# A minibinder against a HotDog ACOT-type domain

The starting design was a helical minibinder of 94 residues, seated against strand, loop and helix residues of a HotDog ACOT-type domain-containing protein from Gammaproteobacteria. Every structure and effect described here was predicted, and none was measured.

Target sequence: MDVTEDNQPTPDGELALKLIPNRSDTNTHGDISGGWVVAHMDHAAESVASRIAHGRIANVALESVVFLSPIRIGAAVCFYTKLLDIGSSSIRIGIEVWTQNPNEKARRKVVDAVFVYVAIDESGRIRKVPR

Starting binder sequence: LEELVERFNAAAQRVAEAKGDEEIEAAAKEFKRIVKEAKSPAELMRVLRGLRPFPRETRREVLPIAGKFITIISKKDLGALGDVMTDLLREDPN

The predicted pose of the binder on its target:
């Protein structure tokens, strides 16, 4: 299947979420809204972080945020997550958002960010991440 | 704020005129300082909108460089930032 394009960049991390946005997810210019993208980045990263923490977490920072191109309706939007670091109570998740048009093999990275979570107990106090 | 916008525009102009990686790296250092000096996400977004008069190719080059240094605490503000960045990546309106 690969011909001469084996050096194309590929997503870093595990596919956590794949969605096809619809017309209600667009802004007034017909691009998929930043809010939609962020909500699903958070869903994808939170899912990973909550499993690692074995419970409740709180998002405390969003770092290294890069939006690289607009997202059009019709493209599949794929959210890749990678565990970057586990501290005593903190969990850092790298997120890459990639798109692929229906009739194309090429994928494009459109967002790159790091989400930082802390593990919390039932009262909302910071707790350690289980080993 | 006006000083941050002027500095940001000057650094963006250096990227537009850059002939090599040295000029890009110098501009990136300035972007890092400017982003850290912004007092709020609203100030940061106003600084970034200073790119609108620049050619699209310059906007596409500057945003990834400056964005690497951004930290946002609120998901609502990140969504707004994403809308600003996405708008700056569009072709100019008629």
């Amino acid at each position: 299947m690969d011909v001469t394009e084996d050096n194309q960049p590929t997503p870093d991390g595990e596919l956590a979420l794949k969605l096809i946005p619809n017309r209600s997810d667009t802004n007034t210019h017909g691009d998929i809204s930043g809010g939609w993208v962020v909500a699903h980045m958070d869903h994808a990263a939170e899912s990973v972080a909550s499993r690692i923490a074995h419970g409740r977490i709180a998002n405390v920072a969003l770092e290294s945020v890069v939006f690289l191109s607009p997202i059009r309706i019709g493209a599949a939007v794929c959210f890749y997550t990678k565990l970057l670091d586990i501290g005593s109570s903190s969990i850092r998740i790298g997120i890459e958002v990639w798109t692929q048009n229906p009739n194309e093999k090429a994928r494009r990275k459109v967002v790159d960010a790091v989400f930082v979570y802390v593990a919390i107990d039932e009262s909302g106090r910071i707790r350690k991440v289980p080993r | 704020l006006e000083e941050l916008v002027e500095r940001f525009n000057a650094a963006a102009q250096r990227v537009a005129e850059a002939k090599g990686d040295e000029e890009i790296e110098a501009a990136a250092k300035e972007f890092k300082r400017i982003v850290k000096e912004a007092k709020s996400p609203a100030e940061l977004m106003r600084v970034l909108r200073g790119l609108r008069p620049f050619p699209r190719e310059t906007r596409r080059e500057v945003l990834p460089i400056a964005g690497k240094f951004i930290t946002i605490i609120s998901k609502k503000d990140l969504g707004a930032l994403g809308d600003v960045m996405t708008d700056l990546l569009r072709e100019d309106p008629n």

The binder's fourth helix and the following loop ran along the target's main chain, with G67, I70 and I72 forming backbone hydrogen bonds to target V65, S64 and L62, respectively. From the fifth helix, K75 made a salt bridge with target D42, L78 nestled among target V38, L62, V65 and F115, and M85, T86 and L89 covered target F67, P70 and L68. Each variant was made from, and compared with, the best design so far, called the baseline. Substitutions always refer to the binder.

## 1. L81F/M85R

Both substitutions lay in the fifth helix, where L81 had no steady partner and M85 rested on target F67. Were the binder to take on L81F/M85R, the predicted result would be a large loss of binding. No reliable pose emerged. Added bulk or a charge beside the aromatic ring could have been responsible, but the two were not separated.

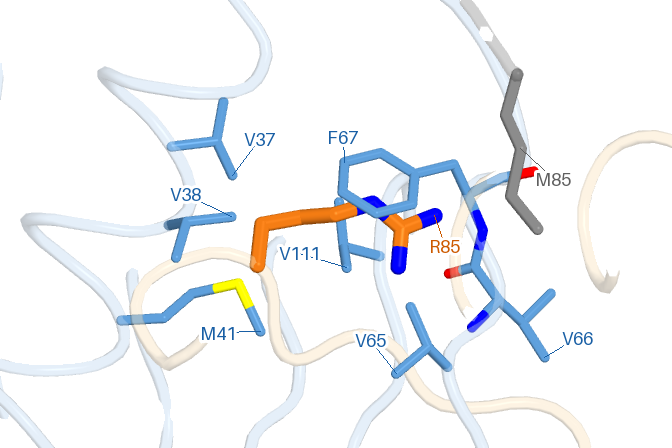
M85R laid onto the baseline pose, with the old side chain gray, the new one orange, and target residues including V38, V65 and F67 blue. Each close-up shows one of several predicted models, with close polar atoms joined by dashes; some don't hold up in repeat predictions, and the text doesn't count them.

## 2. D83L

D83, in the fifth helix, formed a hydrogen bond to the backbone of target G34. Introduced into the baseline, D83L produced a large loss in computed binding, and the binder could not be placed with confidence. A leucine side chain cannot accept a hydrogen bond, which suggests that this polar contact was an important anchor.

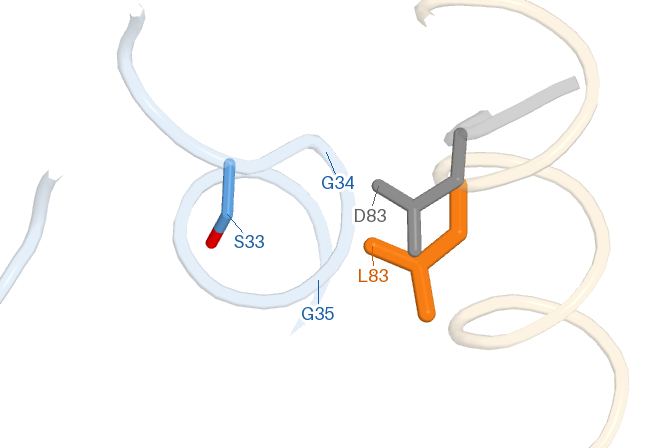
D83L beside target S33, G34 and G35.

## 3. I70T

Loop residue I70 paired its backbone with that of target S64. With I70T, the modelled hold on the target was essentially unchanged, and the baseline stood. Threonine kept the pairing and added a hydrogen bond to the backbone of target V65, while binder T71 lost contact with target E63. The gain and loss may have offset each other.

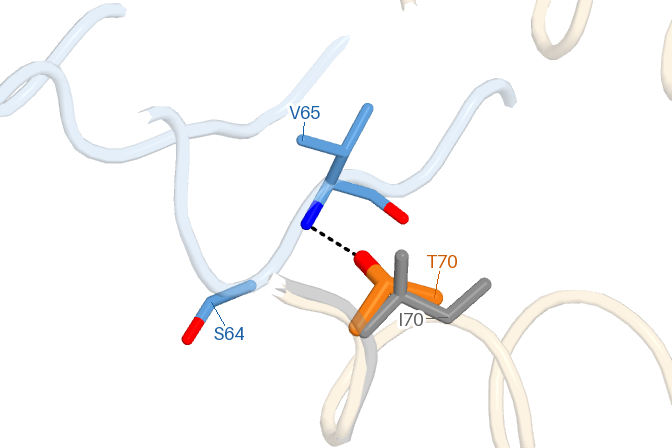
I70T with target S64 and V65.

## 4. K68H

Consider K68H, at a fourth-helix lysine that only grazed target S64, V65 and V66. Relative to the baseline, predicted affinity was sharply lowered. The variant had no dependable pose, and the lysine's faint contacts did not explain so large an effect.

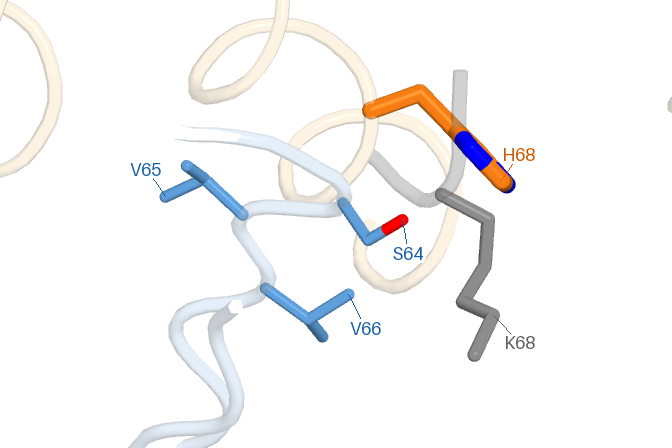
K68H laid onto the baseline pose near target S64, V65 and V66.

## 5. G67V

G67V added a branched side chain where the fourth helix made a backbone hydrogen bond with target V65. The variant's predicted grip was looser than before. Its placement was uncertain, but valine plausibly obstructed the close approach of main chains that glycine allowed.

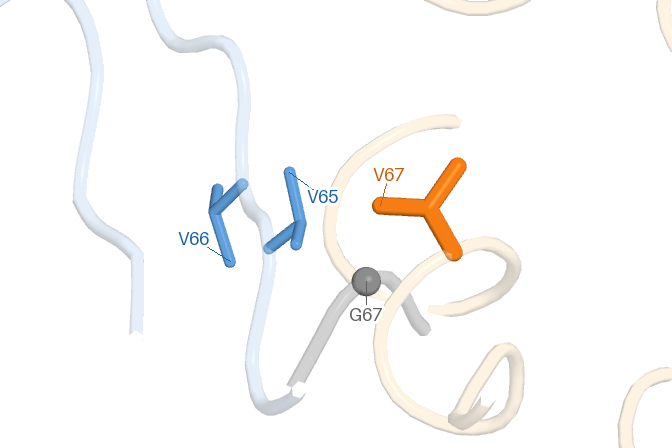
G67V beside target V65 and V66.

## 6. G67L/D83L

This variant placed leucine at two hydrogen-bonding sites, those facing target V65 and G34. Were the binder to adopt both, a large loss of binding would be expected. No convincing complex was obtained. Since D83L alone had been similarly damaging, the contribution of G67L could not be judged.

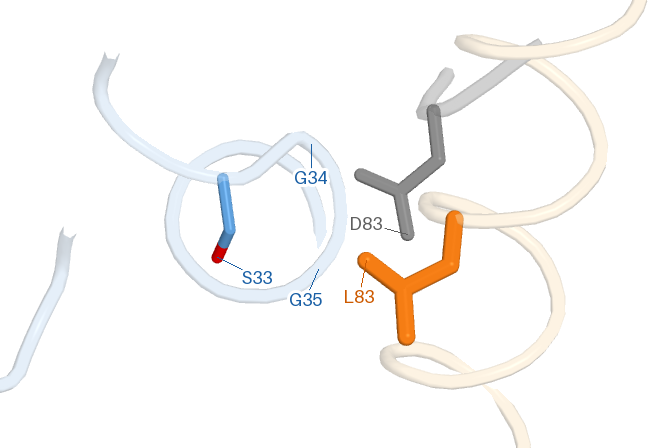
D83L in the double variant, with target S33, G34 and G35.

## 7. I70Q/T86M

Loop residue I70 bonded to target S64 through the backbone, while T86 in the fifth helix leaned on target P70. Introduced together, I70Q/T86M produced a steep fall in predicted binding and left the pose unresolved. Position 70 had tolerated threonine, so crowding by the longer methionine was a reasonable suspicion, although glutamine could not be cleared.

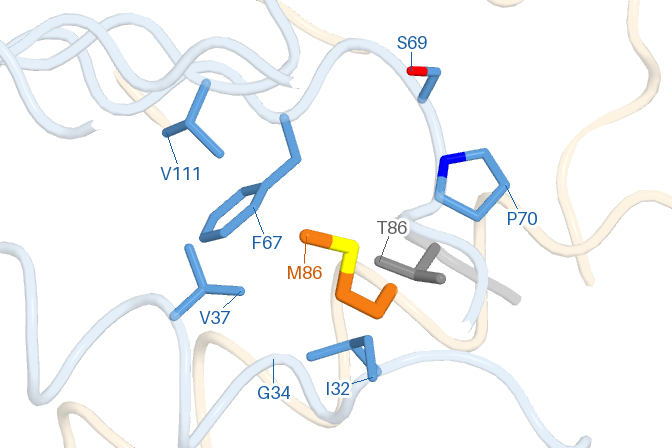
T86M among target residues including I32, F67, S69 and P70.

## 8. S74F

S74, in the loop just before the fifth helix, brushed target L62. With S74F, the computed hold on the target loosened greatly, and no trustworthy pose remained. The contacts offered little explanation, though the loop may have been unable to house a large ring without changing shape.

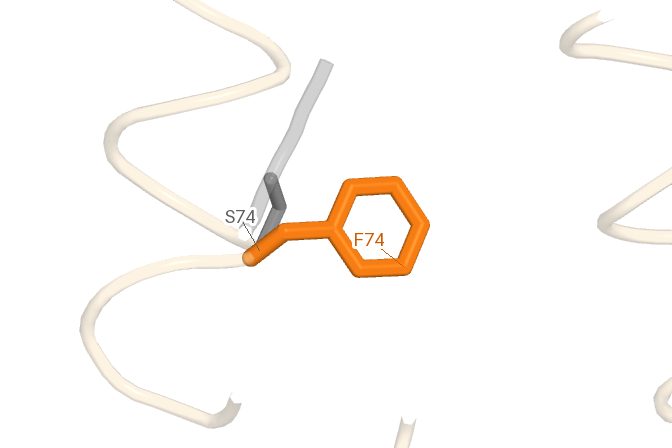
S74F, with no target residue close enough to be drawn.

## 9. M85A

Consider M85A, which cut the fifth-helix side chain lying on target F67 down to a methyl group. Predicted affinity was raised, and the variant became the baseline.

Alanine still touched target F67, and binder L78, L81 and L89 now reached the ring as well. Binder T71 lost its packing on target E63, and binder R90 its hydrogen bond to target H29. Methionine had probably acted as a spacer, whose removal let the surrounding leucines close around the ring.

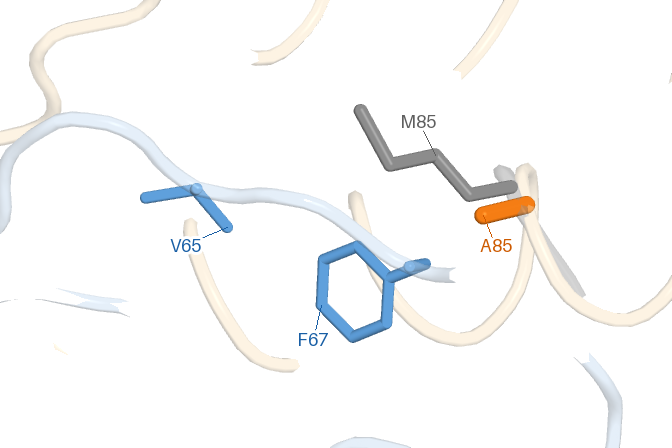
M85A with target V65 and F67.

## 10. D83S/A85I

D83S shortened the side chain bonded to target G34, and A85I enlarged the one against target F67. This variant's modelled grip was far looser than before, with no well-defined pose. Serine may have fallen short of the target backbone, and isoleucine may have restored the crowding. Either would agree with the earlier single substitutions.

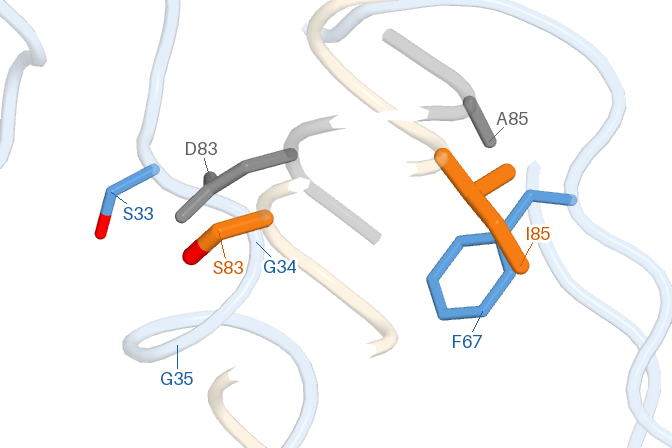
D83S/A85I with target S33, G34, G35 and F67.

## 11. P64K

P64, in the fourth helix, lay against target V66 and L68. When the binder took on P64K, the result was an improvement in predicted binding, and the substitution joined M85A in the baseline.

Lysine kept both contacts, as its hydrocarbon stem can. Binder R60 gained a hydrogen bond to the backbone of target L68, and binder K75 reached target L62. Removing a proline may have let the helix settle more comfortably on the target.

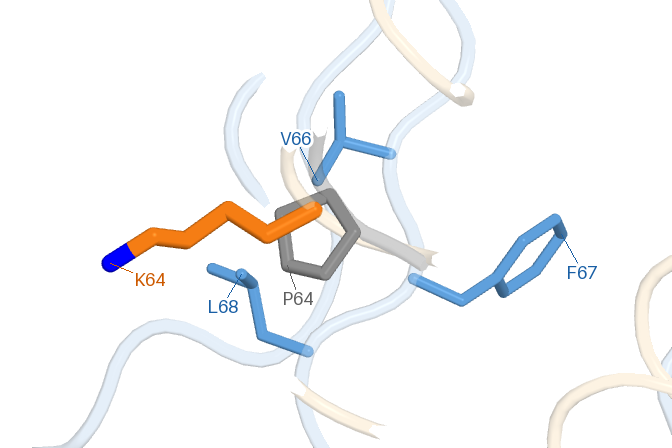
P64K beside target V66, F67 and L68.

## 12. R46E

R46, in the third helix, had no lasting contact with the target. Introduced into the baseline, R46E produced no net change in computed binding and was not kept. Glutamate also found no partner, so the charge reversal was probably too remote to matter.

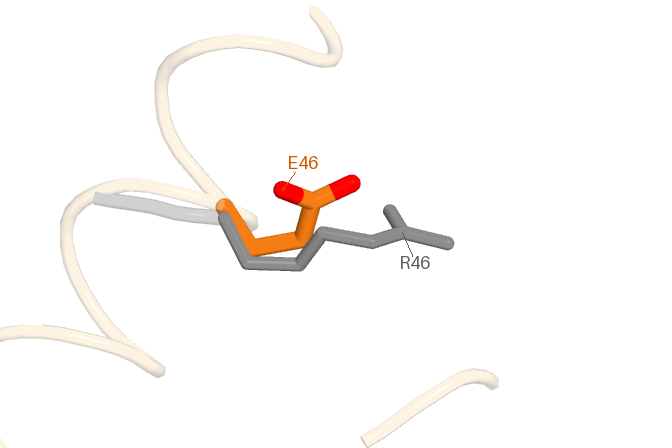
R46E, with no target residue within drawing range.

## 13. K75L

K75, in the fifth helix, touched target V38 and L62 besides packing and pairing with target D42. With K75L, the predicted hold was about the same, and lysine stayed. Leucine gave up the salt bridge but kept the packing and added target F115. Extra nonpolar contact apparently made up for the ion pair.

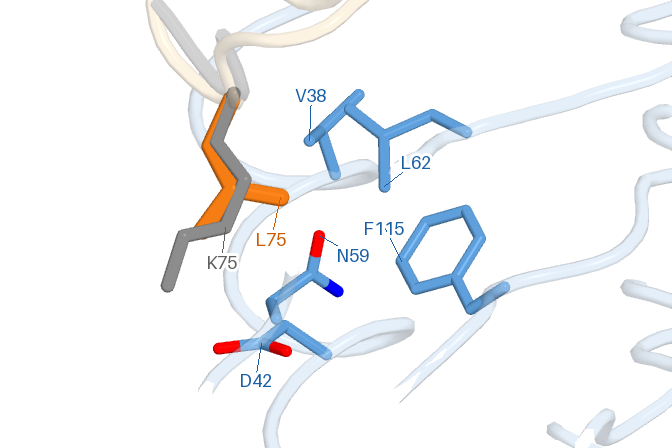
K75L among target V38, D42, N59, L62 and F115.

## 14. R46E/I72V

Consider R46E/I72V, which combined the remote charge reversal with a shorter side chain at the loop position facing target L62. Expected affinity was neither appreciably raised nor lowered, and neither substitution was retained. Valine preserved both the backbone hydrogen bond and the packing with target L62, suggesting that isoleucine's extra carbon was dispensable.

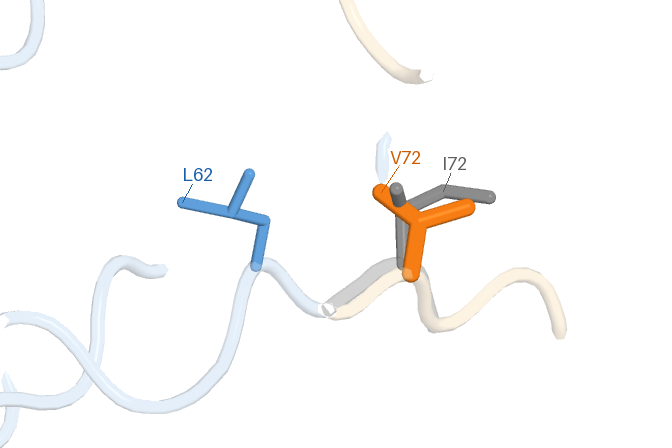
I72V against target L62.

## 15. T86R/L89V

In the baseline's fifth helix, T86 contacted target D31 and P70, while L89 spanned target F67 through P70. The T86R/L89V variant's computed grip was much looser than before, and its position could not be established. Arginine may have been too large for its site, or valine too short to cover the target loop. Neither was tested alone.

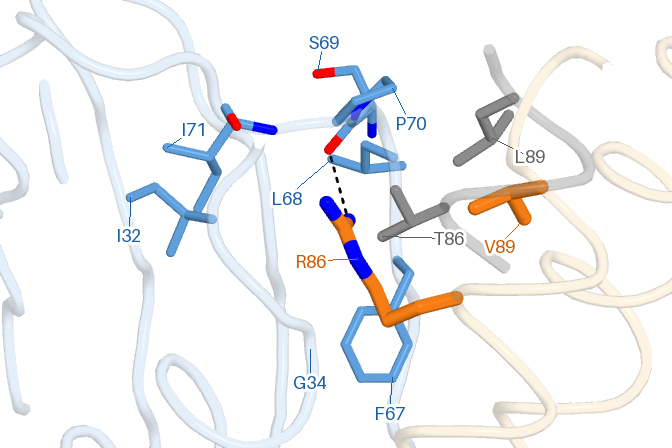
T86R/L89V with target residues including F67, L68, S69 and P70.

## 16. G67W

G67 still joined the fourth helix to the backbone of target V65. Were the binder to take on G67W, the predicted result would be a severe loss of binding.

Tryptophan packed against target V65 and F67, but the backbone bond at this position disappeared. So did the hydrogen bonds from binder K68 and I70 to target S64, and the contact of binder K64 with target L68. As suspected for valine, a side chain here seemed to wedge the chains apart.

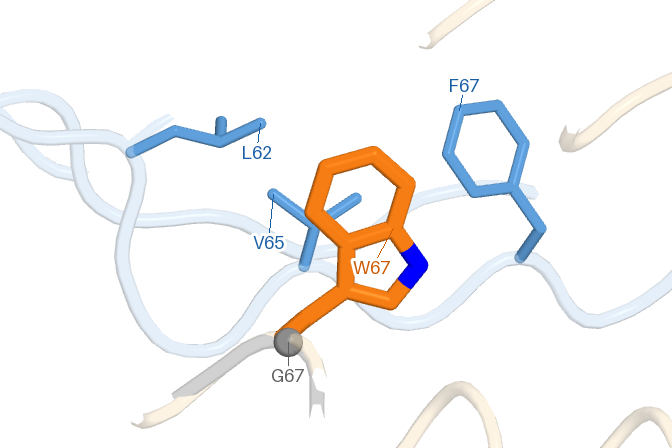
G67W with target L62, V65 and F67, the old binder laid onto the new pose.

## 17. K68R/I73K

By now K68, in the fourth helix, rested on target V66 and bonded through its backbone to target S64. Loop residue I73 only skimmed target N59, V60 and L62. Introduced into the baseline, K68R/I73K produced a gain in predicted binding, and both were kept.

Arginine retained the lysine's contacts and added a salt bridge with target D112. Binder K73 merely grazed target V60, and binder K75 lost contact with target L62. The new ion pair was a plausible source of the gain, but no variant isolated it.

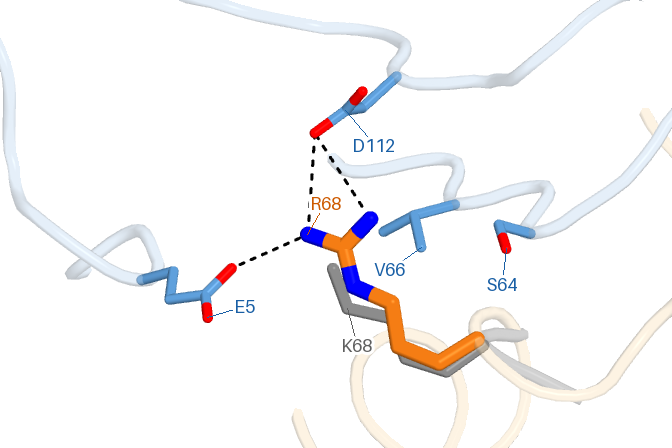
K68R with target E5, S64, V66 and D112.

## The final design and what the target favors

The best design carried P64K/K68R/I73K/M85A. It was predicted to bind far better than the start, with a confidently modelled interface.

Final binder sequence: LEELVERFNAAAQRVAEAKGDEEIEAAAKEFKRIVKEAKSPAELMRVLRGLRPFPRETRREVLKIAGRFITIKSKKDLGALGDVATDLLREDPN

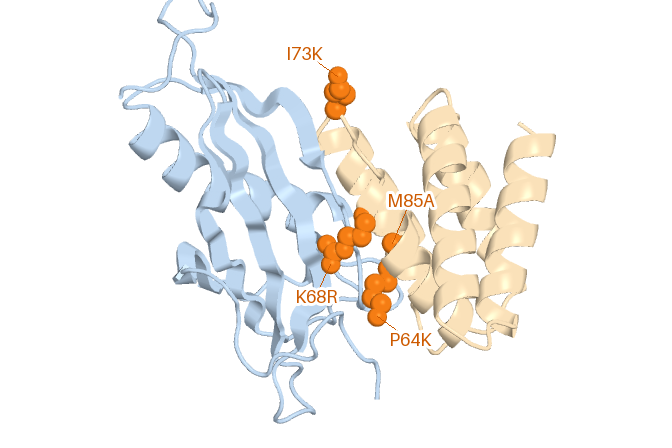
The final complex, with the target pale blue, the binder pale orange, and side chains that differ from the start as orange spheres.

The predictions favored a binder that laid its backbone closely against target L62, S64 and V65. That called for glycine at binder position 67, whereas 70 accepted isoleucine or threonine and 72 isoleucine or valine. Nearby, lysine was preferred to proline at 64, and arginine at 68, reaching target D112, was favored in company with lysine at 73.

Along the binder's fifth helix, the models favored alanine at 85, with leucines at 78, 81 and 89 gathered around target F67, and aspartate at 83 to bond with the backbone of target G34. Position 75 could pack with either lysine or leucine.

The substitutions to avoid, by these predictions, were added bulk at 67, histidine at 68, phenylalanine at 74 and leucine at 83. Long side chains at 86 and valine at 89 were also suspect, though they were seen only in double variants.